# Substitutions in a nanobody designed against YoeB

The starting design was a nanobody of 119 residues, modelled against a patch of loops and strands on the endoribonuclease YoeB from Actinomycetota. Every structure and binding outcome here came from prediction, and none was measured.

Target sequence: MRLVFTPRGWKDYVWWQANDRATLKRINRLIDDALRDPTTGIGKPEPLRHLLAGCWSRRIDEEHRLVYLVDGEDLIVLQARYHYEA

Starting nanobody: EVQLVESGGGVVQPGGSLRLSCAASGFTLSRYFIYWYRQAAGIERELIASIVGSVPPYYVDSVKGRFTISRDNSENTMYLQMNSLRAEDTGLYYCAAADILDIPGELYWGQGTLVTVSS

Folding the sequences together gives this model.
Amino acid sequence: MRLVFTPRGWKDYVWWQANDRATLKRINRLIDDALRDPTTGIGKPEPLRHLLAGCWSRRIDEEHRLVYLVDGEDLIVLQARYHYEA
Amino acid sequence: EVQLVESGGGVVQPGGSLRLSCAASGFTLSRYFIYWYRQAAGIERELIASIVGSVPPYYVDSVKGRFTISRDNSENTMYLQMNSLRAEDTGLYYCAAADILDIPGELYWGQGTLVTVSS
């Protein structure tokens, strides 16, 4: 499975790299686990609804979510900072 | 220029079927979230179905099992097959789209196609 970042997903990822390396380590573990199994594992994977139906969310911490979409062989990271609100 | 054009609306009896079309130009449907919304008189526009990539379609409970969203990438067109229609399905039906790479971004909207379910 290929890992793909959208412009927002990459901007968020780089923000963590510059500002909080401990949280980046958790994000890396969440991404690795999502690549193994997109719908089960660490971070309480939940399917999103409404405008992001088809996407999944995993908990980084109380404030932040990893939001991703599986499209064929691609795991697409849409967002890795803040909470998505529809 | 991104454009969405709905068609296929009309008058149908309860229990009947209609197939709505949404023709897209200026973008490739396979790279977009695609939505169907409906709006009954005096009510806010509501999301009823969506599809993105190869993910199984999403439906709200009120249409699940009766409506089917599908996509034909060769014609760059989306469809909403509506079966077992009810009076409460009457409304203006809109196609909408959002770029996967530009989320959260602007939705592109069609003009709507009217569906009337009456005996």

Numbering runs sequentially along each chain and follows no antibody scheme.

In the nanobody's CDR1, Phe33 rested on target Leu52 and Cys55, while Tyr35 lay against target Leu51 and hydrogen-bonded to its backbone. Framework Leu47 met target His50. In CDR2, Val52, Val55 and Tyr58 touched target Leu69, Gly54 and Ala53, respectively, and Ser54 hydrogen-bonded to target Asp71 and the Gly72 backbone. From CDR3, Ile100 also reached target Leu69.

Each candidate was built from and compared with the best design so far, called the reference.

## p.Phe33Asn + p.Gly53Asn

This candidate was a far poorer predicted binder. Binder Phe33 had covered target Leu52 and Cys55, and Gly53 had grazed target Asp71. With the asparagines, no reliable pose emerged. Trading an aromatic ring for a small amide may have uncovered a hydrophobic patch, though crowding at position 53 was also possible.

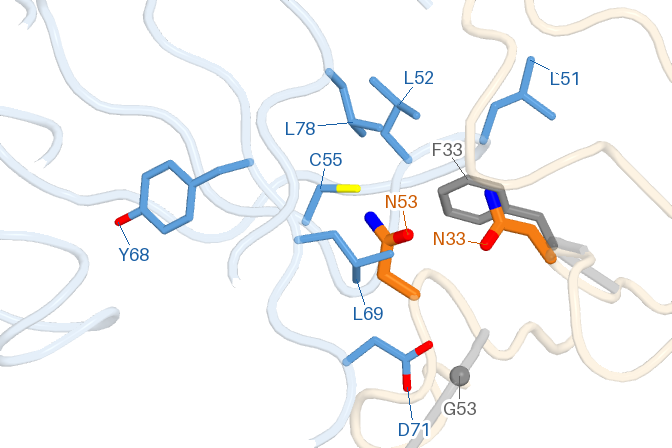
The p.Phe33Asn + p.Gly53Asn variant is laid onto the earlier pose, with old side chains gray, new ones orange, and target residues including Leu52, Cys55 and Asp71 blue. In every panel, a dashed line is a polar contact in that particular model; only those that persist from model to model count as bonds in the text.

## p.Ser30Thr + p.Val52His

Predicted affinity decreased sharply with this pair. Binder Ser30 had only brushed target Asp71, whereas Val52 had sat against target Leu69. The candidate could not be placed with confidence, but a larger, more polar histidine beside that leucine seemed the likelier problem.

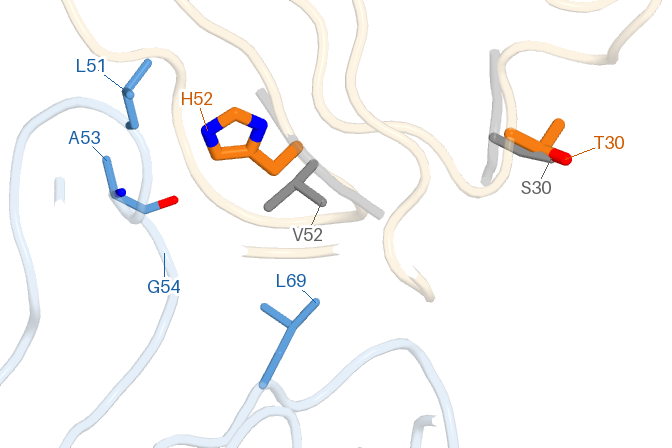
The site of p.Ser30Thr + p.Val52His is shown with target Leu51, Ala53, Gly54 and Leu69.

## p.Ser54Thr + p.Tyr58Asn

These substitutions gave a better predicted binder, which became the reference. Binder Thr54 kept serine's hydrogen bonds to target Asp71 and the Gly72 backbone, and Asn58 rested on target Ala53 as tyrosine had. Threonine retains the hydroxyl that such bonding can use, but the unchanged contacts did not explain the gain.

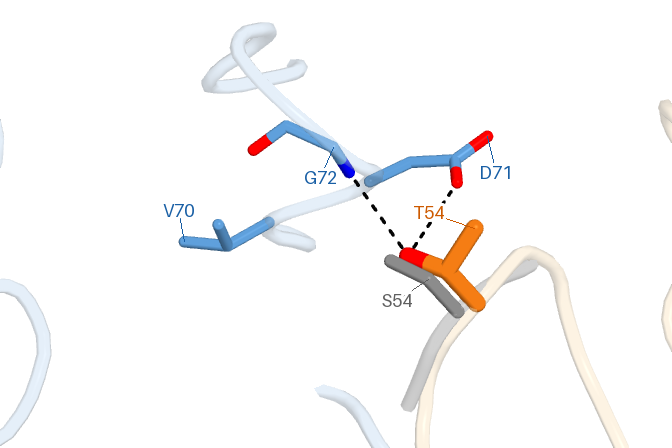
Here p.Ser54Thr appears beside target Val70, Asp71 and Gly72.

## p.Phe33Ile + p.Ile100Arg

The result was a much poorer predicted binder, with no dependable pose. In the reference, binder Phe33 lay on target Leu52 and Cys55, and Ile100 on target Leu69 and Ile76. Shrinking one side chain and charging the other plausibly disturbed both nonpolar patches.

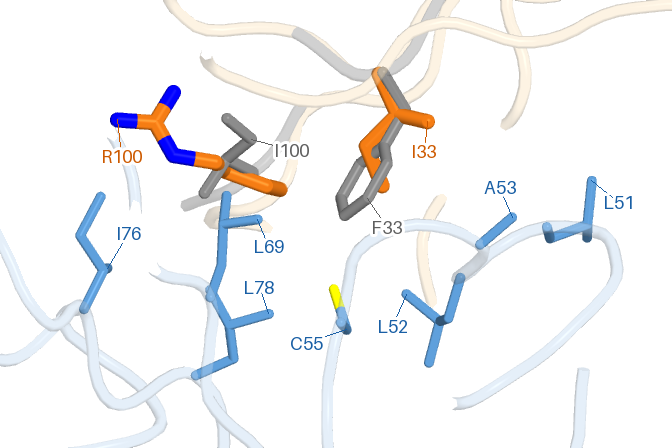
The p.Phe33Ile + p.Ile100Arg variant is overlaid on the earlier pose near target Leu52, Cys55, Leu69 and Ile76.

## p.Val52Ala + p.Pro104Ile

Here predicted affinity decreased steeply. Binder Val52 had contacted target Leu69, and Pro104 had contacted target Tyr84; the new arrangement was uncertain. Alanine may have been too short to reach the leucine, although replacing proline could also have altered CDR3.

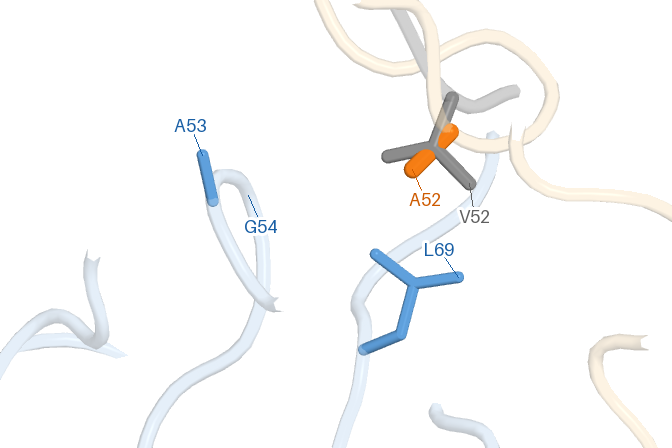
This view shows p.Val52Ala with target Ala53, Gly54 and Leu69.

## p.Tyr35Met + p.Leu101Thr

This pair made a far poorer predicted binder, and no trustworthy pose was found. Binder Tyr35 had both touched target Leu51 and bonded to its backbone, while Leu101 had met target Thr6. Methionine lacks tyrosine's hydroxyl, so losing that hydrogen bond was one reasonable explanation.

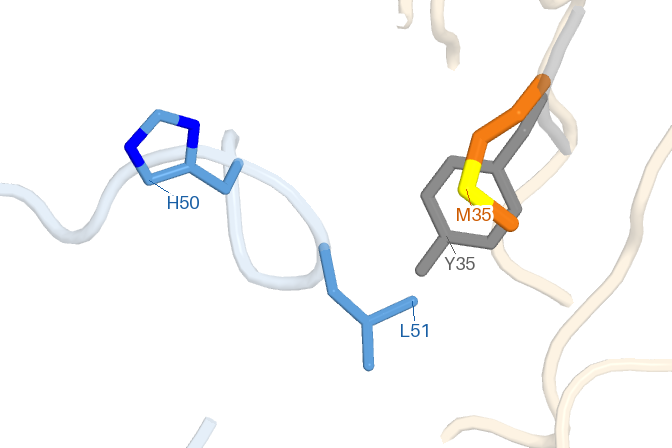
Target His50 and Leu51 are drawn beside p.Tyr35Met.

## p.Thr54Ser + p.Asn58Phe

Predicted affinity decreased for this candidate. Binder Ser54 kept its backbone bond to target Asp71 and its bond to target Gly72, but lacked threonine's additional hydrogen bond to that aspartate. Binder Phe58 touched target Ala53 just as asparagine had. Either the missing bond or the return of a ring at position 58 could have mattered.

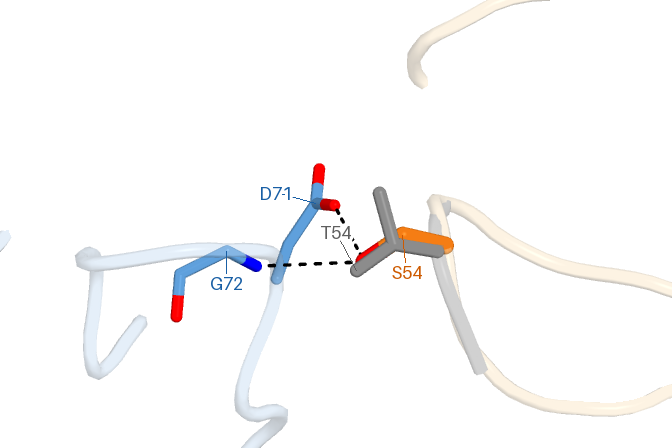
The close-up shows p.Thr54Ser next to target Asp71 and Gly72.

## p.Pro104Asp + p.Leu107Pro

Predicted affinity was about the same, so the reference stayed. Binder position 104 exchanged its contact with target Tyr84 for a salt bridge to target Arg8, which binder Ile103 now touched too. Position 107 lost its faint contact with target Leu51. The gains and losses may simply have balanced.

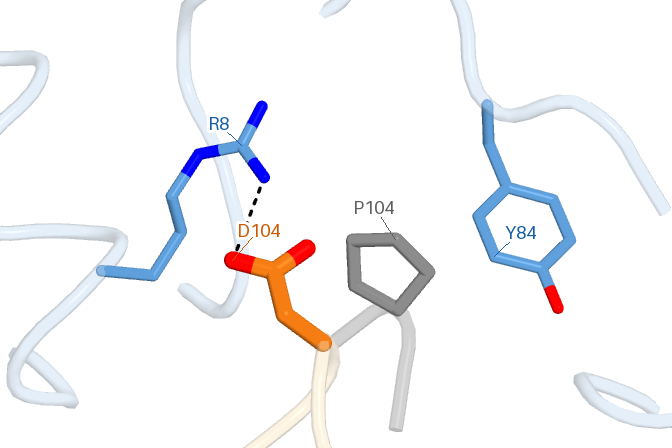
Here p.Pro104Asp is drawn with target Arg8 and Tyr84.

## p.Val55Ala + p.Leu101Asn

Predicted affinity increased, and both substitutions were carried forward. Binder Ala55 still rested on target Gly54, while position 101 moved from target Thr6 to Pro7. Elsewhere, binder Arg31 gained salt bridges to target Asp71 and Asp74 and settled against Ile76. Binder Thr54 lost its backbone bond to target Asp71, and Ile100 left target Leu69. A shift that brought arginine to the acidic patch may have outweighed those losses, though neither substitution could be credited alone.

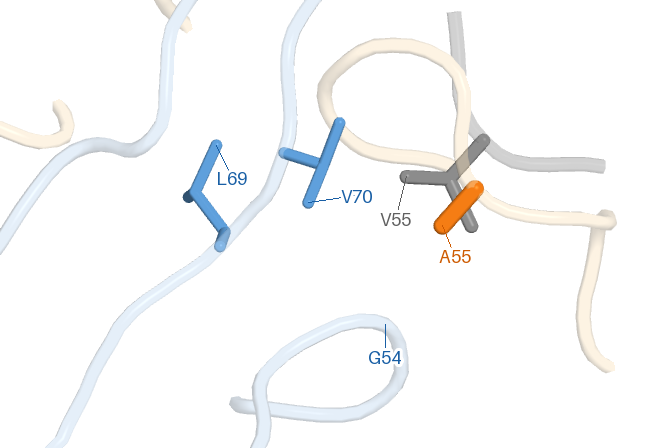
Target Gly54, Leu69 and Val70 are shown around p.Val55Ala.

## p.Tyr32Trp + p.Ile34Met

This candidate was a better predicted binder and became the reference. Neither position held a steady target contact before or after. In CDR3, however, Ile103 gained contact with target Gln79, and Pro104 with target Leu52. The effect was presumably indirect, perhaps through packing within the nanobody that repositioned its loops.

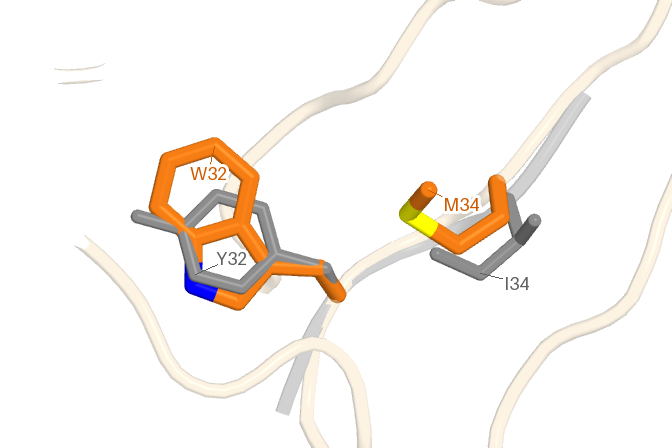
The p.Tyr32Trp + p.Ile34Met side chains are shown, with no target residue near enough to draw.

## p.Ser30Glu + p.Gly53Asp

A large decrease in predicted affinity followed these substitutions. Binder Gly53 had skimmed target Val70 and Asp71; its replacement pressed a negative charge against that aspartate. Binder Thr54 lost its hydrogen bonds to the target Val70 backbone, and Val52 lost target Gly54. Binder Glu30 held no steady contact where serine had grazed target Asp71. Repulsion and crowding probably displaced CDR2.

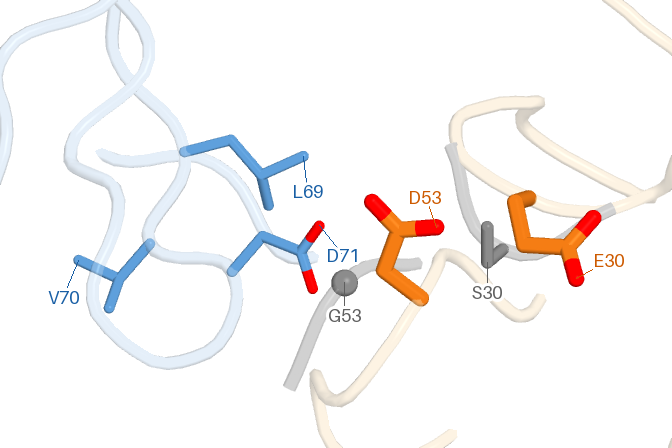
This view shows p.Ser30Glu + p.Gly53Asp with target Leu69, Val70 and Asp71.

## p.Val52His + p.Pro104Trp

The candidate was a much poorer predicted binder. Binder His52 kept target Leu69, lost Gly54 and hydrogen-bonded to the Leu51 backbone. Where proline had touched target Leu51 and Leu52, binder Trp104 spread over target Leu52, Gln79, Tyr84 and Glu85, also bonding to Gln79. Binder Ile103 lost that glutamine, and Phe33 gained target Leu69. These contacts did not readily explain the decrease, but histidine at position 52 had now appeared in two heavy losses.

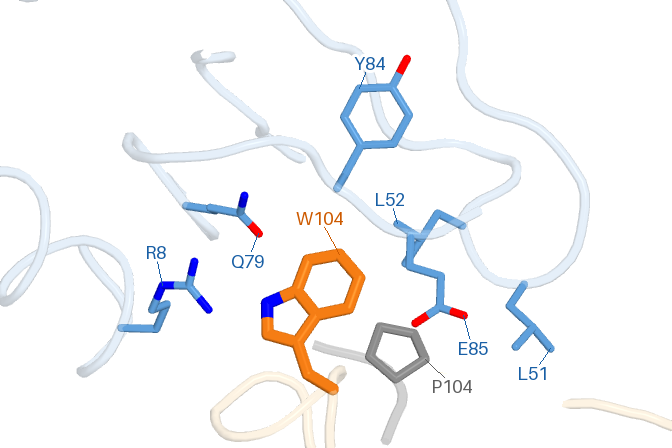
Here p.Pro104Trp appears among target Arg8, Leu51, Leu52, Gln79, Tyr84 and Glu85.

## p.Thr54Ser + p.Asn101Gly

This pair left predicted affinity essentially unchanged and was not kept. Like threonine, binder Ser54 bonded to the backbones of target Val70 and Gly72, although one bond to Val70 gave way to one with Asp71. Binder Gly101 only brushed target Thr6, Pro7 and Arg8, where asparagine had rested on Pro7. Binder Phe33, Ile100 and Ile103 gained target Leu78, Thr6 and Leu52, respectively, which may have compensated.

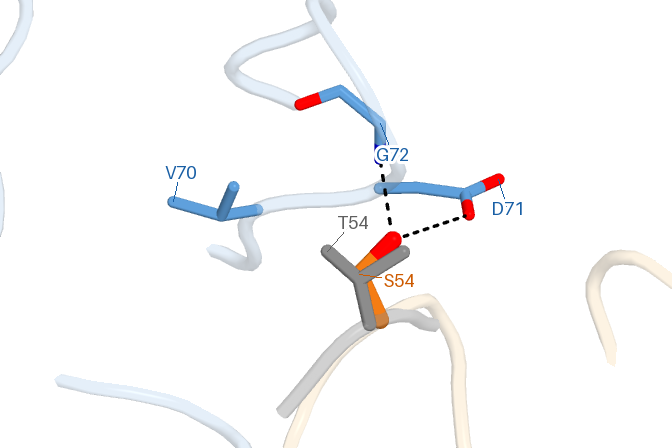
Target Val70, Asp71 and Gly72 are drawn beside p.Thr54Ser.

## p.Arg31His + p.Gly53Tyr

Predicted affinity decreased greatly. Binder His31 retained neither arginine's salt bridges to target Asp71 and Asp74 nor its contact with Ile76. Binder Tyr53 lay against target Leu69, Asp71 and Ile76, where glycine had hardly touched the surface. Binder Thr54 gained a bond to target Asp71 but lost those to Val70, and binder Val52 lost target Gly54. Those losses echoed the Asp53 candidate, suggesting that a side chain here disturbed CDR2, on top of any cost from removing arginine.

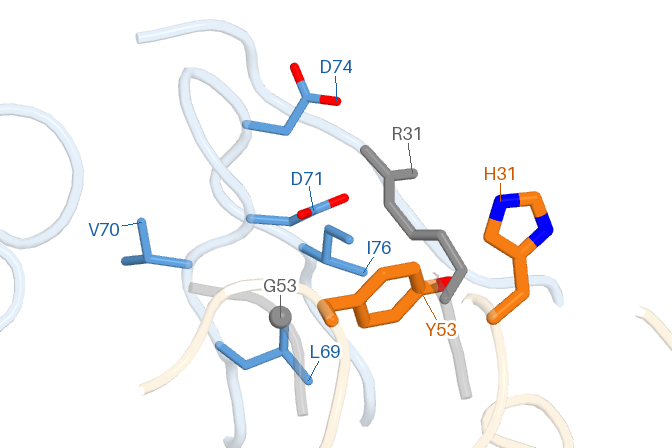
The close-up shows p.Arg31His + p.Gly53Tyr with target Leu69, Val70, Asp71, Asp74 and Ile76.

## p.Phe33Val + p.Ser50Val

Together these produced a far poorer predicted binder that could not be reliably positioned. Binder Ser50 had made only glancing contact with target Ala53, while Phe33 had covered target Leu52 and Cys55. As with isoleucine earlier, a smaller hydrophobic residue may have been unable to replace the ring.

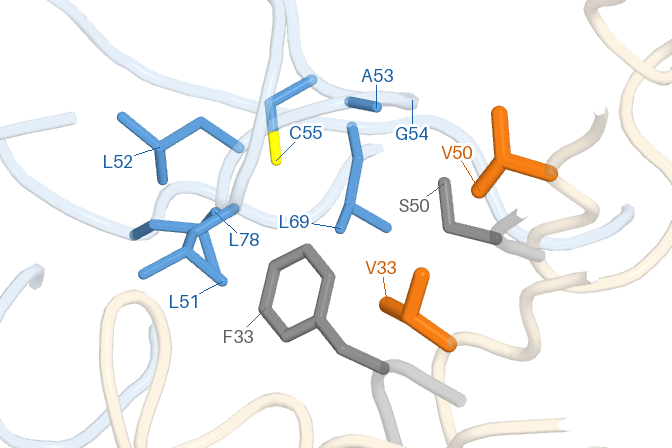
The site of p.Phe33Val + p.Ser50Val is shown with target residues including Leu52, Ala53 and Cys55.

## p.Tyr35Pro + p.Asn101Asp

This candidate was a poorer predicted binder. Binder Pro35 still touched target Leu51 but no longer bonded to its backbone, while Asp101 stayed on target Pro7. Binder Phe33 gained target Leu51, and Ile103 moved from target Gln79 to Leu52, which binder Pro104 left. Binder Thr54 also lost its backbone pairing with target Val70. The missing hydrogen bonds offered a plausible cause.

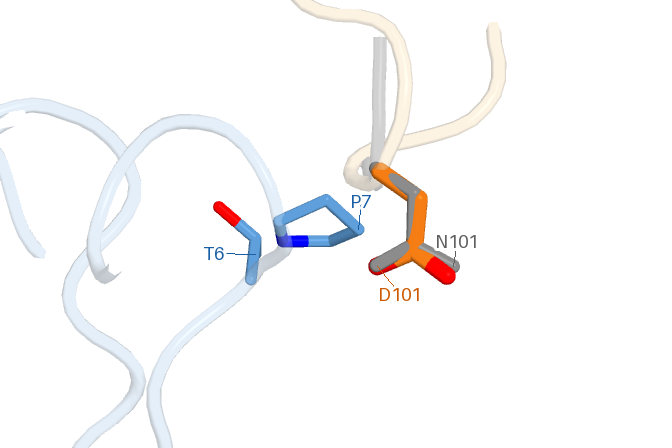
Here p.Asn101Asp is drawn beside target Thr6 and Pro7.

## p.Ile100Glu + p.Pro104Ala

With these substitutions, predicted affinity decreased sharply. Binder Ile100 had rested on target Ile76 and Leu78; glutamate met target Thr6 instead. Binder Ala104 gave up proline's contacts with target Leu51 and Leu52. Although binder Phe33 and Ile103 gained nonpolar contacts, Leu47 lost target His50, Val52 lost target Gly54, and Thr54 lost its backbone pairing with target Val70. As with arginine, a charge at position 100 probably suited the hydrophobic strands badly.

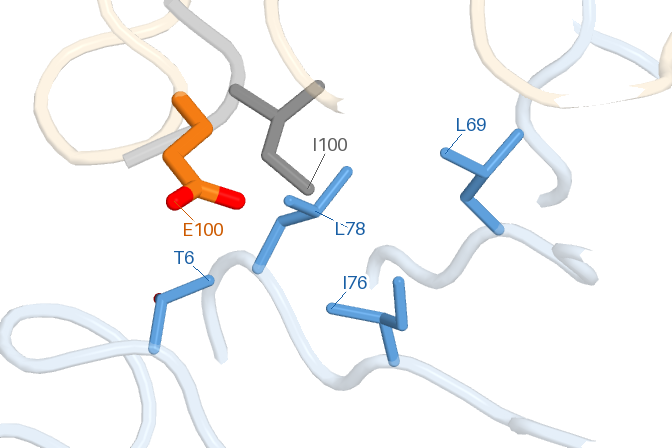
Target Thr6, Leu69, Ile76 and Leu78 are shown with p.Ile100Glu.

## p.Ile103Asp + p.Pro104Asp

The outcome was a comparable predicted binder, and the reference was retained. Binder position 103 exchanged target Leu78 and Gln79 for contact and a salt bridge with target Arg8. Binder Asp104 had no steady partner, whereas proline had touched target Leu51 and Leu52. The charge pairing may have offset the lost packing.

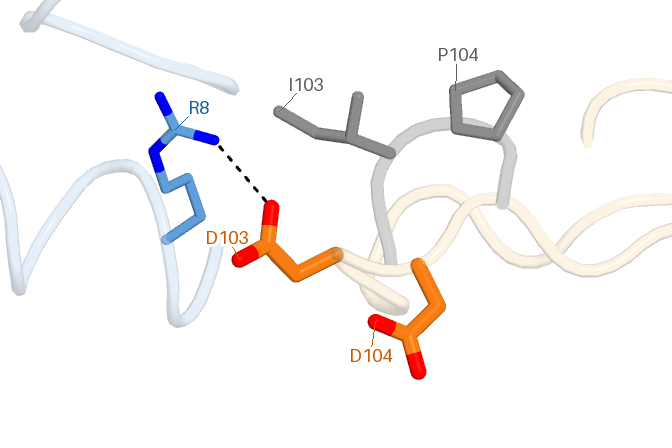
The p.Ile103Asp + p.Pro104Asp site is shown with target Arg8, with the old binder laid onto the new pose.

## The final design and what the predictions favored

The best design overall came from the p.Tyr32Trp + p.Ile34Met candidate and was a far better predicted binder than the start. In full, it carried p.Tyr32Trp + p.Ile34Met + p.Ser54Thr + p.Val55Ala + p.Tyr58Asn + p.Leu101Asn, and its interface was modelled with confidence.

Final nanobody: EVQLVESGGGVVQPGGSLRLSCAASGFTLSRWFMYWYRQAAGIERELIASIVGTAPPNYVDSVKGRFTISRDNSENTMYLQMNSLRAEDTGLYYCAAADINDIPGELYWGQGTLVTVSS

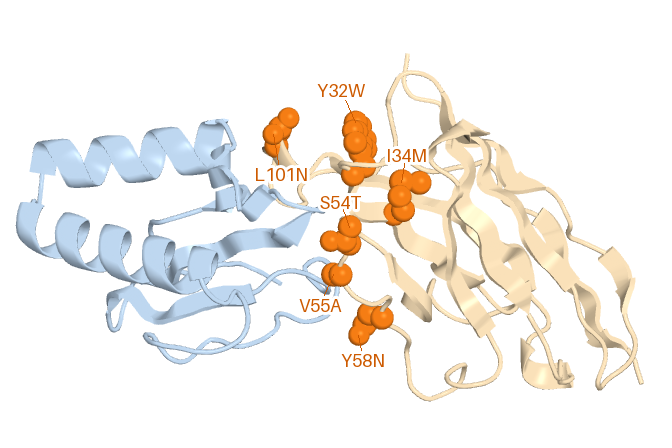
The whole final complex is shown with the target pale blue, the binder pale orange, and side chains that differ from the start as orange spheres.

Because substitutions came in pairs, preferences at single positions remained inferences. The predictions favored a hydrophobic center: an aromatic Phe33 on target Leu52 and Cys55, a compact Val52 on target Gly54 and Leu69, and an aliphatic Ile100 on target Ile76 and Leu78. Beside these, binder Tyr35 supplied a hydrogen bond to the target Leu51 backbone, and binder Leu47, never varied, met target His50.

At the polar edge, they favored a positive Arg31 facing target Asp71 and Asp74, glycine at binder position 53, and a small hydroxyl residue at 54 to bond with the backbone of target Val70 and Gly72. Binder Ala55, Asn58 and Asn101 accompanied gains, as did Trp32 and Met34 away from the target. Binder positions 101, 103 and 104 could accept some variation, though salt bridges to target Arg8 brought no net benefit.

The predictions argued against shrinking binder Phe33, replacing Val52 with alanine or histidine, removing the hydrogen bond of Tyr35, charging position 100, or putting bulk or negative charge at position 53 beside target Asp71.